Researcher: The target is a bacterial HNH nuclease domain-containing protein, with this sequence: MAFSEETIQQVWEKATPVAGNDPAVWRQDQCKAWIGRRFYGNRNSEYGWEIDHIVPVSKGGTDNLSNLRPLQWDNNASRQNDRLVCKITASGTHNTEK
The starting antibody Fv, numbered sequentially along each chain, is: VH: EVQLQQSGPVLVKPGASVKISCKASGYGFSLLIIHWVRQSNGKSLEWIGRINGRNGETSYKHNFKDKASLTVDKSSSTAYMELHSLTSEDSAVYYCARTHFPYWGQGTTLTVSS VL: QAVVTQESALTTSPGETVTLTCRSSTGAITENSEVNWVQEKPDHLFTGLIAGTLDAFPGVPARFSGSLIGDKAALTITGAQTEDEAIYFCALQEGDVTVFGGGTKLTVL

The predicted pose of the binder on its target:
């Protein structure tokens, strides 16, 4: 899916800031995994993240910002049966498998 | 805690092959891209190659394509580097590191001596 | 194939600001380039500082920052400390390979 840079930034801003870290650079997804703003779409980084449709497009979900969330890419890939299963989470300053 | 634990130091004769291990603990191996780097005589670092822990895909620096073979064993969360046809010029400390290089293994000293 | 060039040595003092640079022979380093900065302390203790040219890893002391200066990547230490005495490498991702610079020995006196 190709989202505009504006949409990518707006979705990034939905991720959770972490005290002591620049929120323009580092945030956490819903699973509390670290994501890095500049690693959008990068599955070769543990900090890579993607935009997920909360309601899947196959079930009528739209590209409205309210239906979009940022997920670390392996958390995004772990979605089974329309349910988010958090595989990746933070351990200190890095990610680990839950 | 994330750790990369490498196999111990190795002393071999010219012409031998060795296999160095790098075991990841504290996270899922399927997320890992493991880079291999060597440092000779306490000087600059040479990147050897990388391997994707999920699918085994590799990339090598041109001059290491025939020197190194990278593999993974997902069941043990271990990456391996096999070095072939060793010469004294291959004596170095060999490191594994994860993508972006935030954490490194402790290094494996390889000495090739006649 | 790129050649990545760094200053061989720099000397600074505690409290001063020092900037290390990283240049590629194949073209300008831009914000879209992937340059990683790595610190080597005694006994081969390697630690990553900067990912993706600009972004200090979580938990890296705030005095370390990545930037661009002209066509080069830069690592700046604002208010250097004696424990910052180390060798600093930059690593440039170029296609599917990585190229390390020669390293900069930073002395803090």

Modeller: All structures and changes in binding discussed here are computed predictions, with no measurement to confirm them.

Researcher: What does light-chain D55→W do in CDR-L2?

Modeller: Computed binding stays about level, so the starting design remains the baseline. D55 lies against the target's V25 and forms a salt bridge with its R38. Tryptophan cannot supply that charge, but its placement is too uncertain to say whether anything compensates.

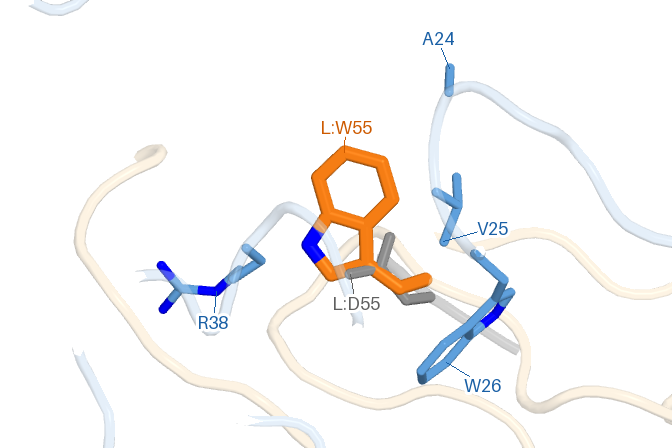
Light-chain D55→W near the target's V25, W26 and R38, with the old side chain gray, the new one orange and target residues blue. Here and below, any dashes link polar atoms that lie close in one sampled model; the text follows the consensus of the predictions, so the two can differ.

Researcher: And light-chain P58→Y, in the same loop?

Modeller: It is predicted to destabilize the complex and is dropped. The proline nestles against the target's W26, W34 and T93. The tyrosine has no reliable modelled position, so it is only a guess that its large, rigid ring fits poorly beside those tryptophans.

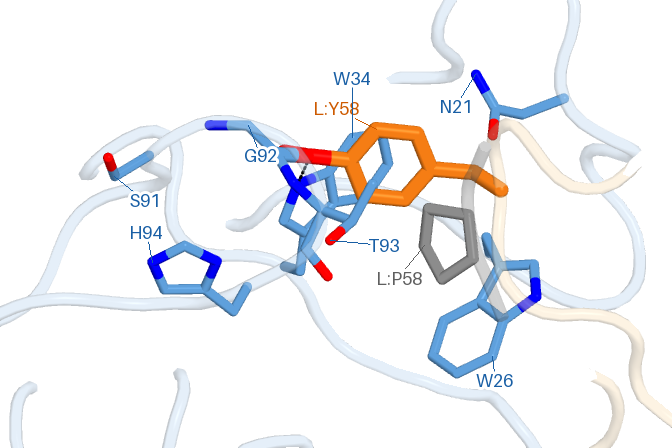
Light-chain P58→Y with the target's W26, W34 and T93.

Researcher: What about light-chain F57→W/P58→A?

Modeller: The pair scores below the baseline, which stands. Originally F57 meets the target's Y47, and P58 its W26, W34 and T93. Neither replacement can be placed with confidence. Tryptophan adds bulk while alanine removes nonpolar surface, and either could be responsible.

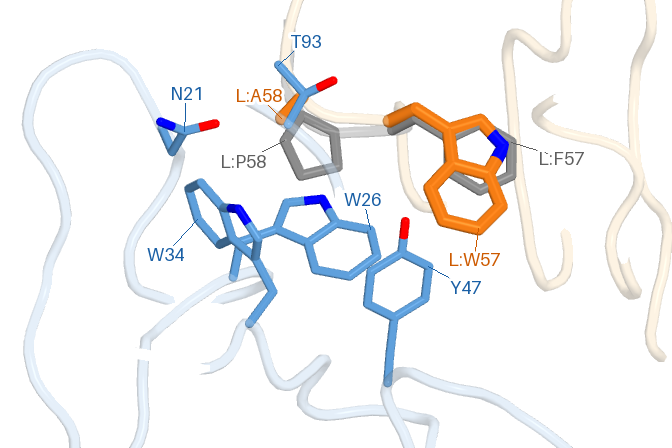
Light-chain F57→W/P58→A laid onto the earlier design's pose, with the target's W26, W34, Y47 and T93.

Researcher: How does light-chain P58→M fare?

Modeller: Computed binding goes up, and this variant becomes the baseline. Methionine keeps the proline's partners and also reaches the target's Y47, which light-chain F57 releases. A flexible, nonpolar side chain probably molds to this aromatic patch better than proline or tyrosine. Elsewhere, heavy-chain L31 gains contact with the target's E46, and heavy-chain G28 loses its backbone hydrogen bond to E97.

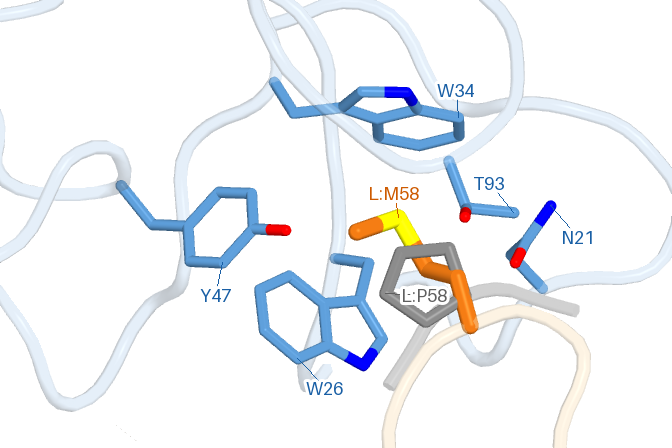
Light-chain P58→M among the target's W26, W34, Y47 and T93.

Researcher: What happens with light-chain L54→I?

Modeller: That is expected to hurt, so leucine stays. In the baseline this CDR-L2 residue only grazes the target's R38, and the isoleucine's position is unclear. So faint a contact does not explain the loss.

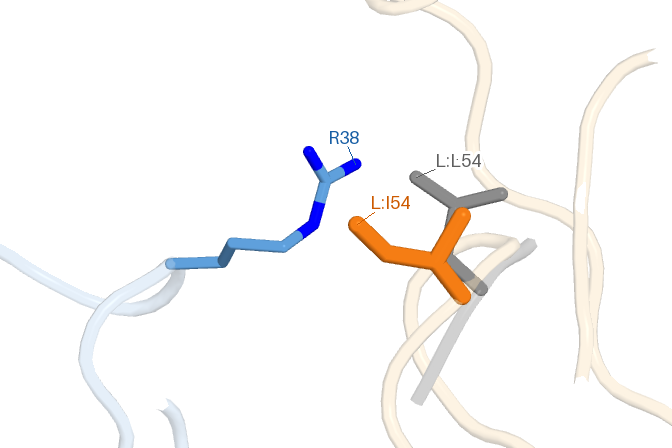
Light-chain L54→I beside the target's R38.

Researcher: And light-chain S33→Q, in CDR-L1?

Modeller: It scores about even with the baseline and is not kept. The serine just brushes the target's R38, and the longer glutamine finds no lasting partner. Heavy-chain L31 picks up contact with the target's N95, without evident benefit.

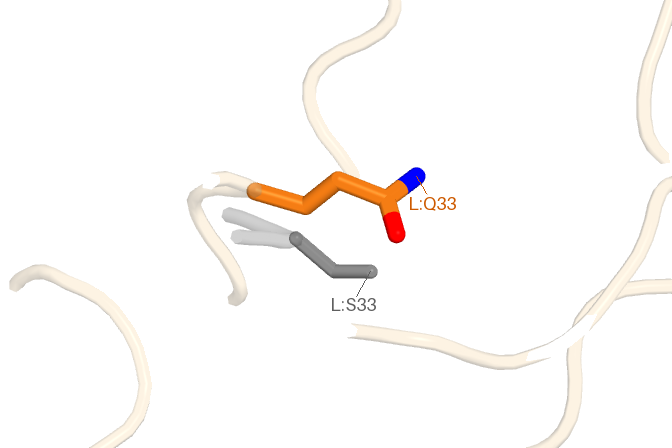
Light-chain S33→Q, with no target residue near enough to draw.

Researcher: What about light-chain E31→W in that loop?

Modeller: It is computed to be unfavorable and is set aside. Both residues hydrogen-bond to the target's R38 through their backbone, so the contacts do not account for the difference. Possibly the glutamate's negative charge is useful near that arginine.

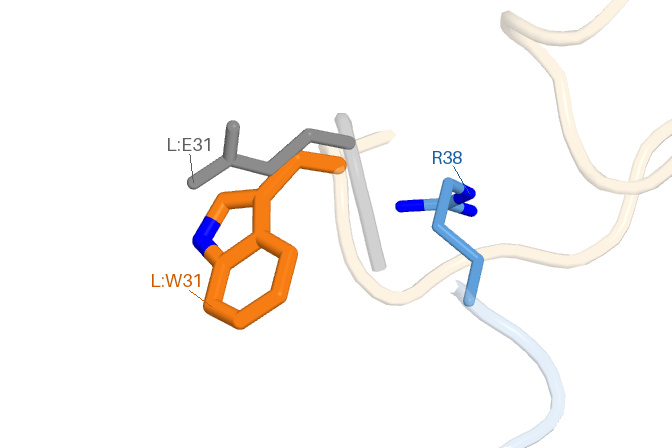
Light-chain E31→W next to the target's R38.

Researcher: What does heavy-chain G28→D do in CDR-H1?

Modeller: Computed binding goes down sharply, and glycine is retained. G28 skims the target's N95, T96 and E97, while the aspartate cannot be positioned reliably. Repulsion between the new carboxylate and E97 is a plausible cause, though unproven.

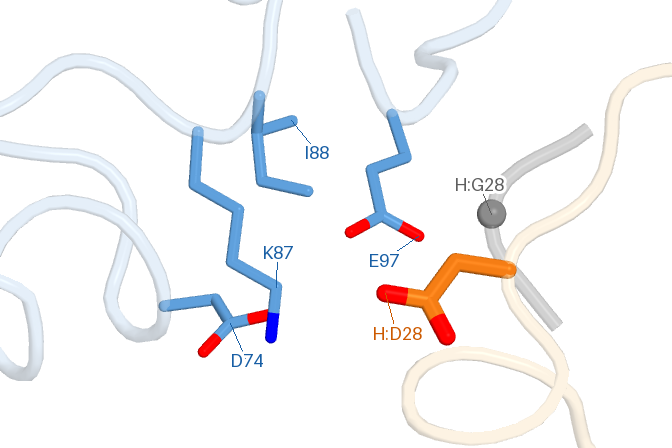
Heavy-chain G28→D with the target's D74, K87, I88 and E97.

Researcher: And heavy-chain S30→T, nearby?

Modeller: The prediction is essentially unchanged, and so is the baseline. The serine hydrogen-bonds to the target's E97, whereas threonine makes only glancing contact with its K87. That hydrogen bond appears to be worth little, perhaps because water can replace it.

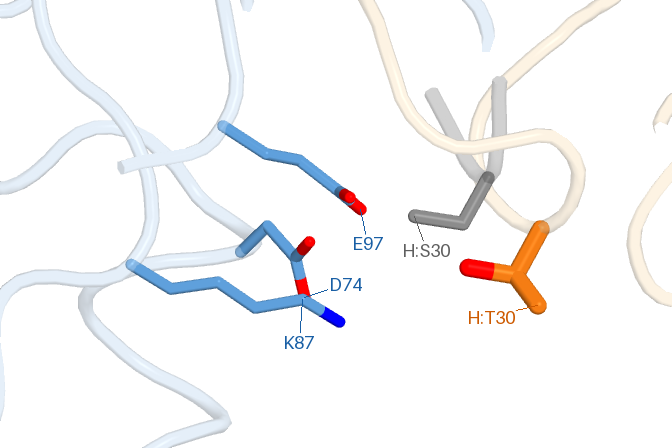
Heavy-chain S30→T near the target's D74, K87 and E97.

Researcher: How about heavy-chain P102→R, in CDR-H3?

Modeller: It is predicted to stabilize the complex greatly and is carried forward. The proline has no consistent contact with the target. Arginine hydrogen-bonds to the target's Y47 and to both the side chain and backbone of T93. Its length and multiple donors probably let it tie these target loops to CDR-H3. In CDR-H2, heavy-chain N52 and R54 also gain hydrogen bonds to the target's N44, and R54 bonds to the backbone of R43.

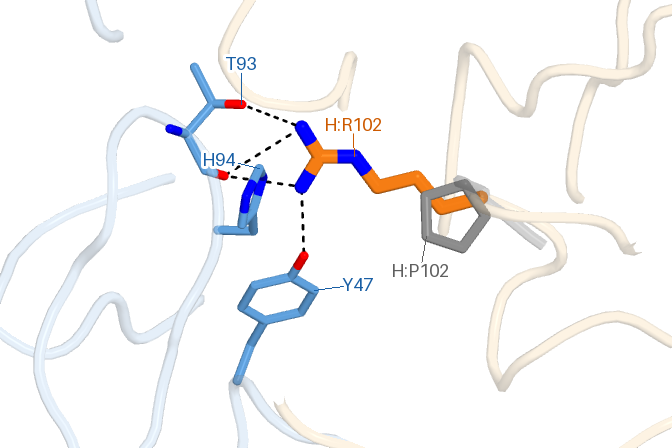
Heavy-chain P102→R with the target's Y47, T93 and H94.

Researcher: What comes of heavy-chain L31→I?

Modeller: This variant scores above the baseline and replaces it. By now the leucine holds no stable contact in CDR-H1, whereas isoleucine settles against the target's E46, W73, D74 and I88. Branching closer to the backbone may suit that surface. Heavy-chain S30 also hydrogen-bonds to the target's E97, and light-chain L54 leans on R38, although the CDR-H2 bonds just gained disappear.

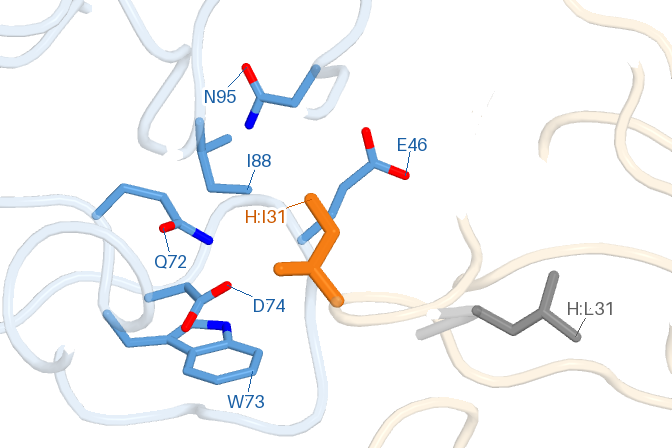
Heavy-chain L31→I with the target's E46, W73, D74 and I88, the old binder laid onto the new pose.

Researcher: And light-chain F57→Y?

Modeller: It is predicted to destabilize the complex, so phenylalanine stays. Both rings rest against the target's W26 and Y47, and the added hydroxyl finds no hydrogen bond on the target, which may be costly in an aromatic setting. Heavy-chain contacts also reshuffle: T99 engages the target's E46 and G26 bonds to T96, while L32 leaves E46, H100 leaves Y47 and S30 loses its backbone bond to E97.

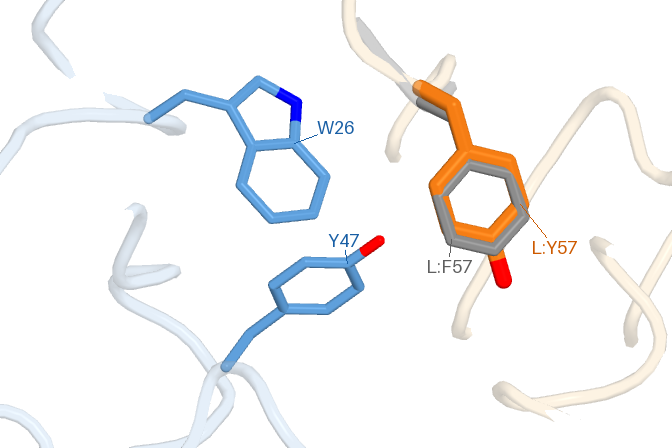
Light-chain F57→Y beside the target's W26 and Y47.

Researcher: What does heavy-chain G28→L do?

Modeller: Computed binding hardly moves, and the baseline holds. Glycine only brushes the target's E97, while leucine lies against its N95 and T96. However, heavy-chain S30 loses its bonds to E97 and heavy-chain L32 loses E46, so the changes may cancel. Since leucine is tolerated, aspartate's problem here was more likely charge than size, though the baselines differ.

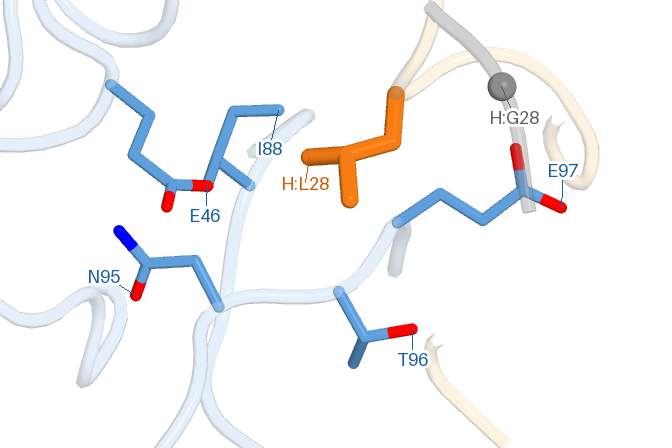
Heavy-chain G28→L near the target's N95, T96 and E97.

Researcher: What about heavy-chain R102→N?

Modeller: That is expected to hurt, and arginine is kept. Its hydrogen bonds to the target's Y47 and T93 vanish, leaving asparagine in faint contact with Y47. Light-chain F57 also loses Y47, and heavy-chain S30 its backbone bond to E97. Asparagine can donate hydrogen bonds too, so reach, and possibly charge, seems to matter.

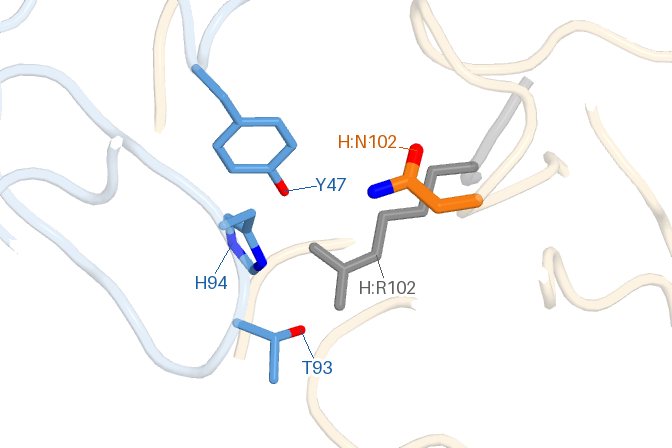
Heavy-chain R102→N with the target's Y47, T93 and H94.

Researcher: And heavy-chain G26→A/S30→T?

Modeller: Together they are computed to be favorable and form the new baseline. Position 26 has no persistent target contact before or after, and threonine gives up the serine's bonds to the target's E97. Their CDR-H1 neighbors change partners: heavy-chain F29 gains the target's I88 and L32 gains N44 and S45, while I31 leaves E46, W73 and D74. The benefit may come from reshaping the loop. S30→T alone was neutral on an earlier baseline, but G26→A is never tested alone, so neither can take the credit.

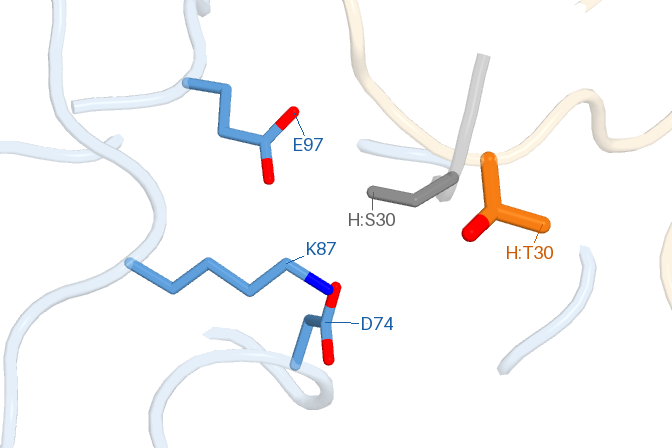
Heavy-chain S30→T with the target's D74, K87 and E97.

Researcher: How does heavy-chain A26→G/L32→T turn out?

Modeller: It scores far below the baseline and is discarded. Leucine spans the target's N44, S45, E46 and W73, of which the smaller threonine keeps only E46. The restored glycine makes a backbone hydrogen bond to the target's H94, and the binder shifts position. Heavy-chain G28 and I31 find new contacts, but F29 loses the target's I88, and N52 and R54 lose the bonds to N44 they had regained. Lost leucine bulk and a looser loop are both plausible causes, and this variant cannot separate them.

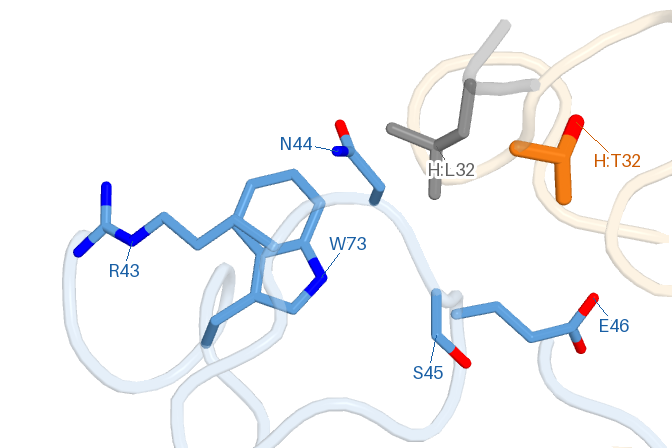
Heavy-chain L32→T with the target's N44, S45, E46 and W73.

Researcher: What about heavy-chain T99→I, in CDR-H3?

Modeller: It is predicted to destabilize the complex severely, so threonine remains. Both residues sit against the target's E46 and Y47, but only threonine hydrogen-bonds to E46. Replacing its hydroxyl with hydrocarbon probably leaves that carboxylate covered and short of a partner. Heavy-chain H100 also loses the target's Y47, and Y103 its hydrogen bond to H94. A new salt bridge from light-chain E34 to the target's R38 does not make up for it.

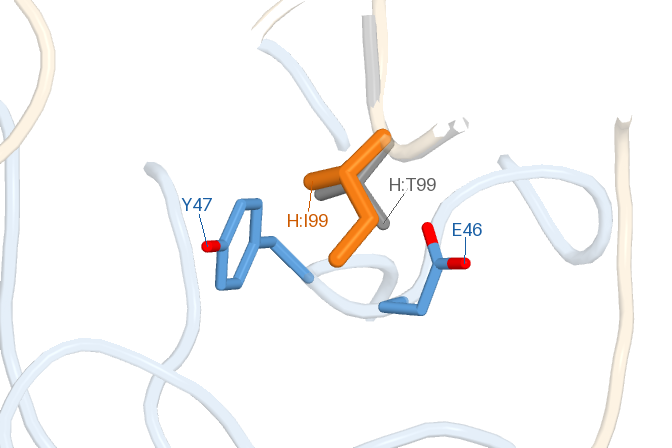
Heavy-chain T99→I beside the target's E46 and Y47.

Researcher: Which design comes out best overall?

Modeller: The one carrying heavy-chain G26→A/S30→T/L31→I/P102→R and light-chain P58→M. It scores far above the start, and its predicted interface is confident. Its sequence is: VH: EVQLQQSGPVLVKPGASVKISCKASAYGFTILIIHWVRQSNGKSLEWIGRINGRNGETSYKHNFKDKASLTVDKSSSTAYMELHSLTSEDSAVYYCARTHFRYWGQGTTLTVSS VL: QAVVTQESALTTSPGETVTLTCRSSTGAITENSEVNWVQEKPDHLFTGLIAGTLDAFMGVPARFSGSLIGDKAALTITGAQTEDEAIYFCALQEGDVTVFGGGTKLTVL

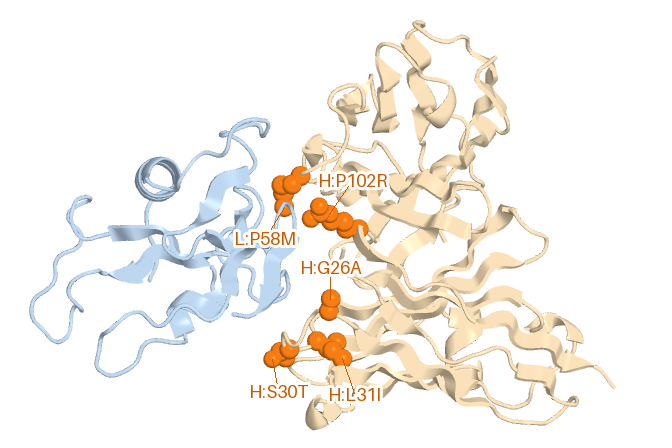
The whole final complex, with the target pale blue, the binder pale orange and the side chains that differ from the start as orange spheres.

Researcher: What does this target want from a binder?

Modeller: The predictions favor polar partners for its loop residues and well-fitted nonpolar groups for its aromatic patch. In the heavy chain, that means a long hydrogen-bond donor, R102, reaching the target's Y47 and T93, and a hydroxyl at T99 for E46, which also forms a salt bridge with R98. In the light chain, flexible M58 covers the target's W26, W34, Y47 and T93, with F57's plain ring alongside.

The modelled interface also uses heavy-chain F29 against the target's I88, and L32 across N44 to E46 and W73. Heavy-chain N52 and R54 bond to N44, H100 to S45 and Y103 to H94, while light-chain D55 pairs with R38. Of these, only L32 and D55 are ever varied, and replacing D55 makes little computed difference.

In the heavy chain, the predictions argue against an acid at 28, a purely nonpolar residue at 99, a short side chain at 102, and glycine at 26 combined with threonine at 32. In the light chain, they disfavor tyrosine at 57 or 58, isoleucine at 54 and tryptophan at 31. An added contact is not enough by itself, because a substitution can also cost its neighbors theirs.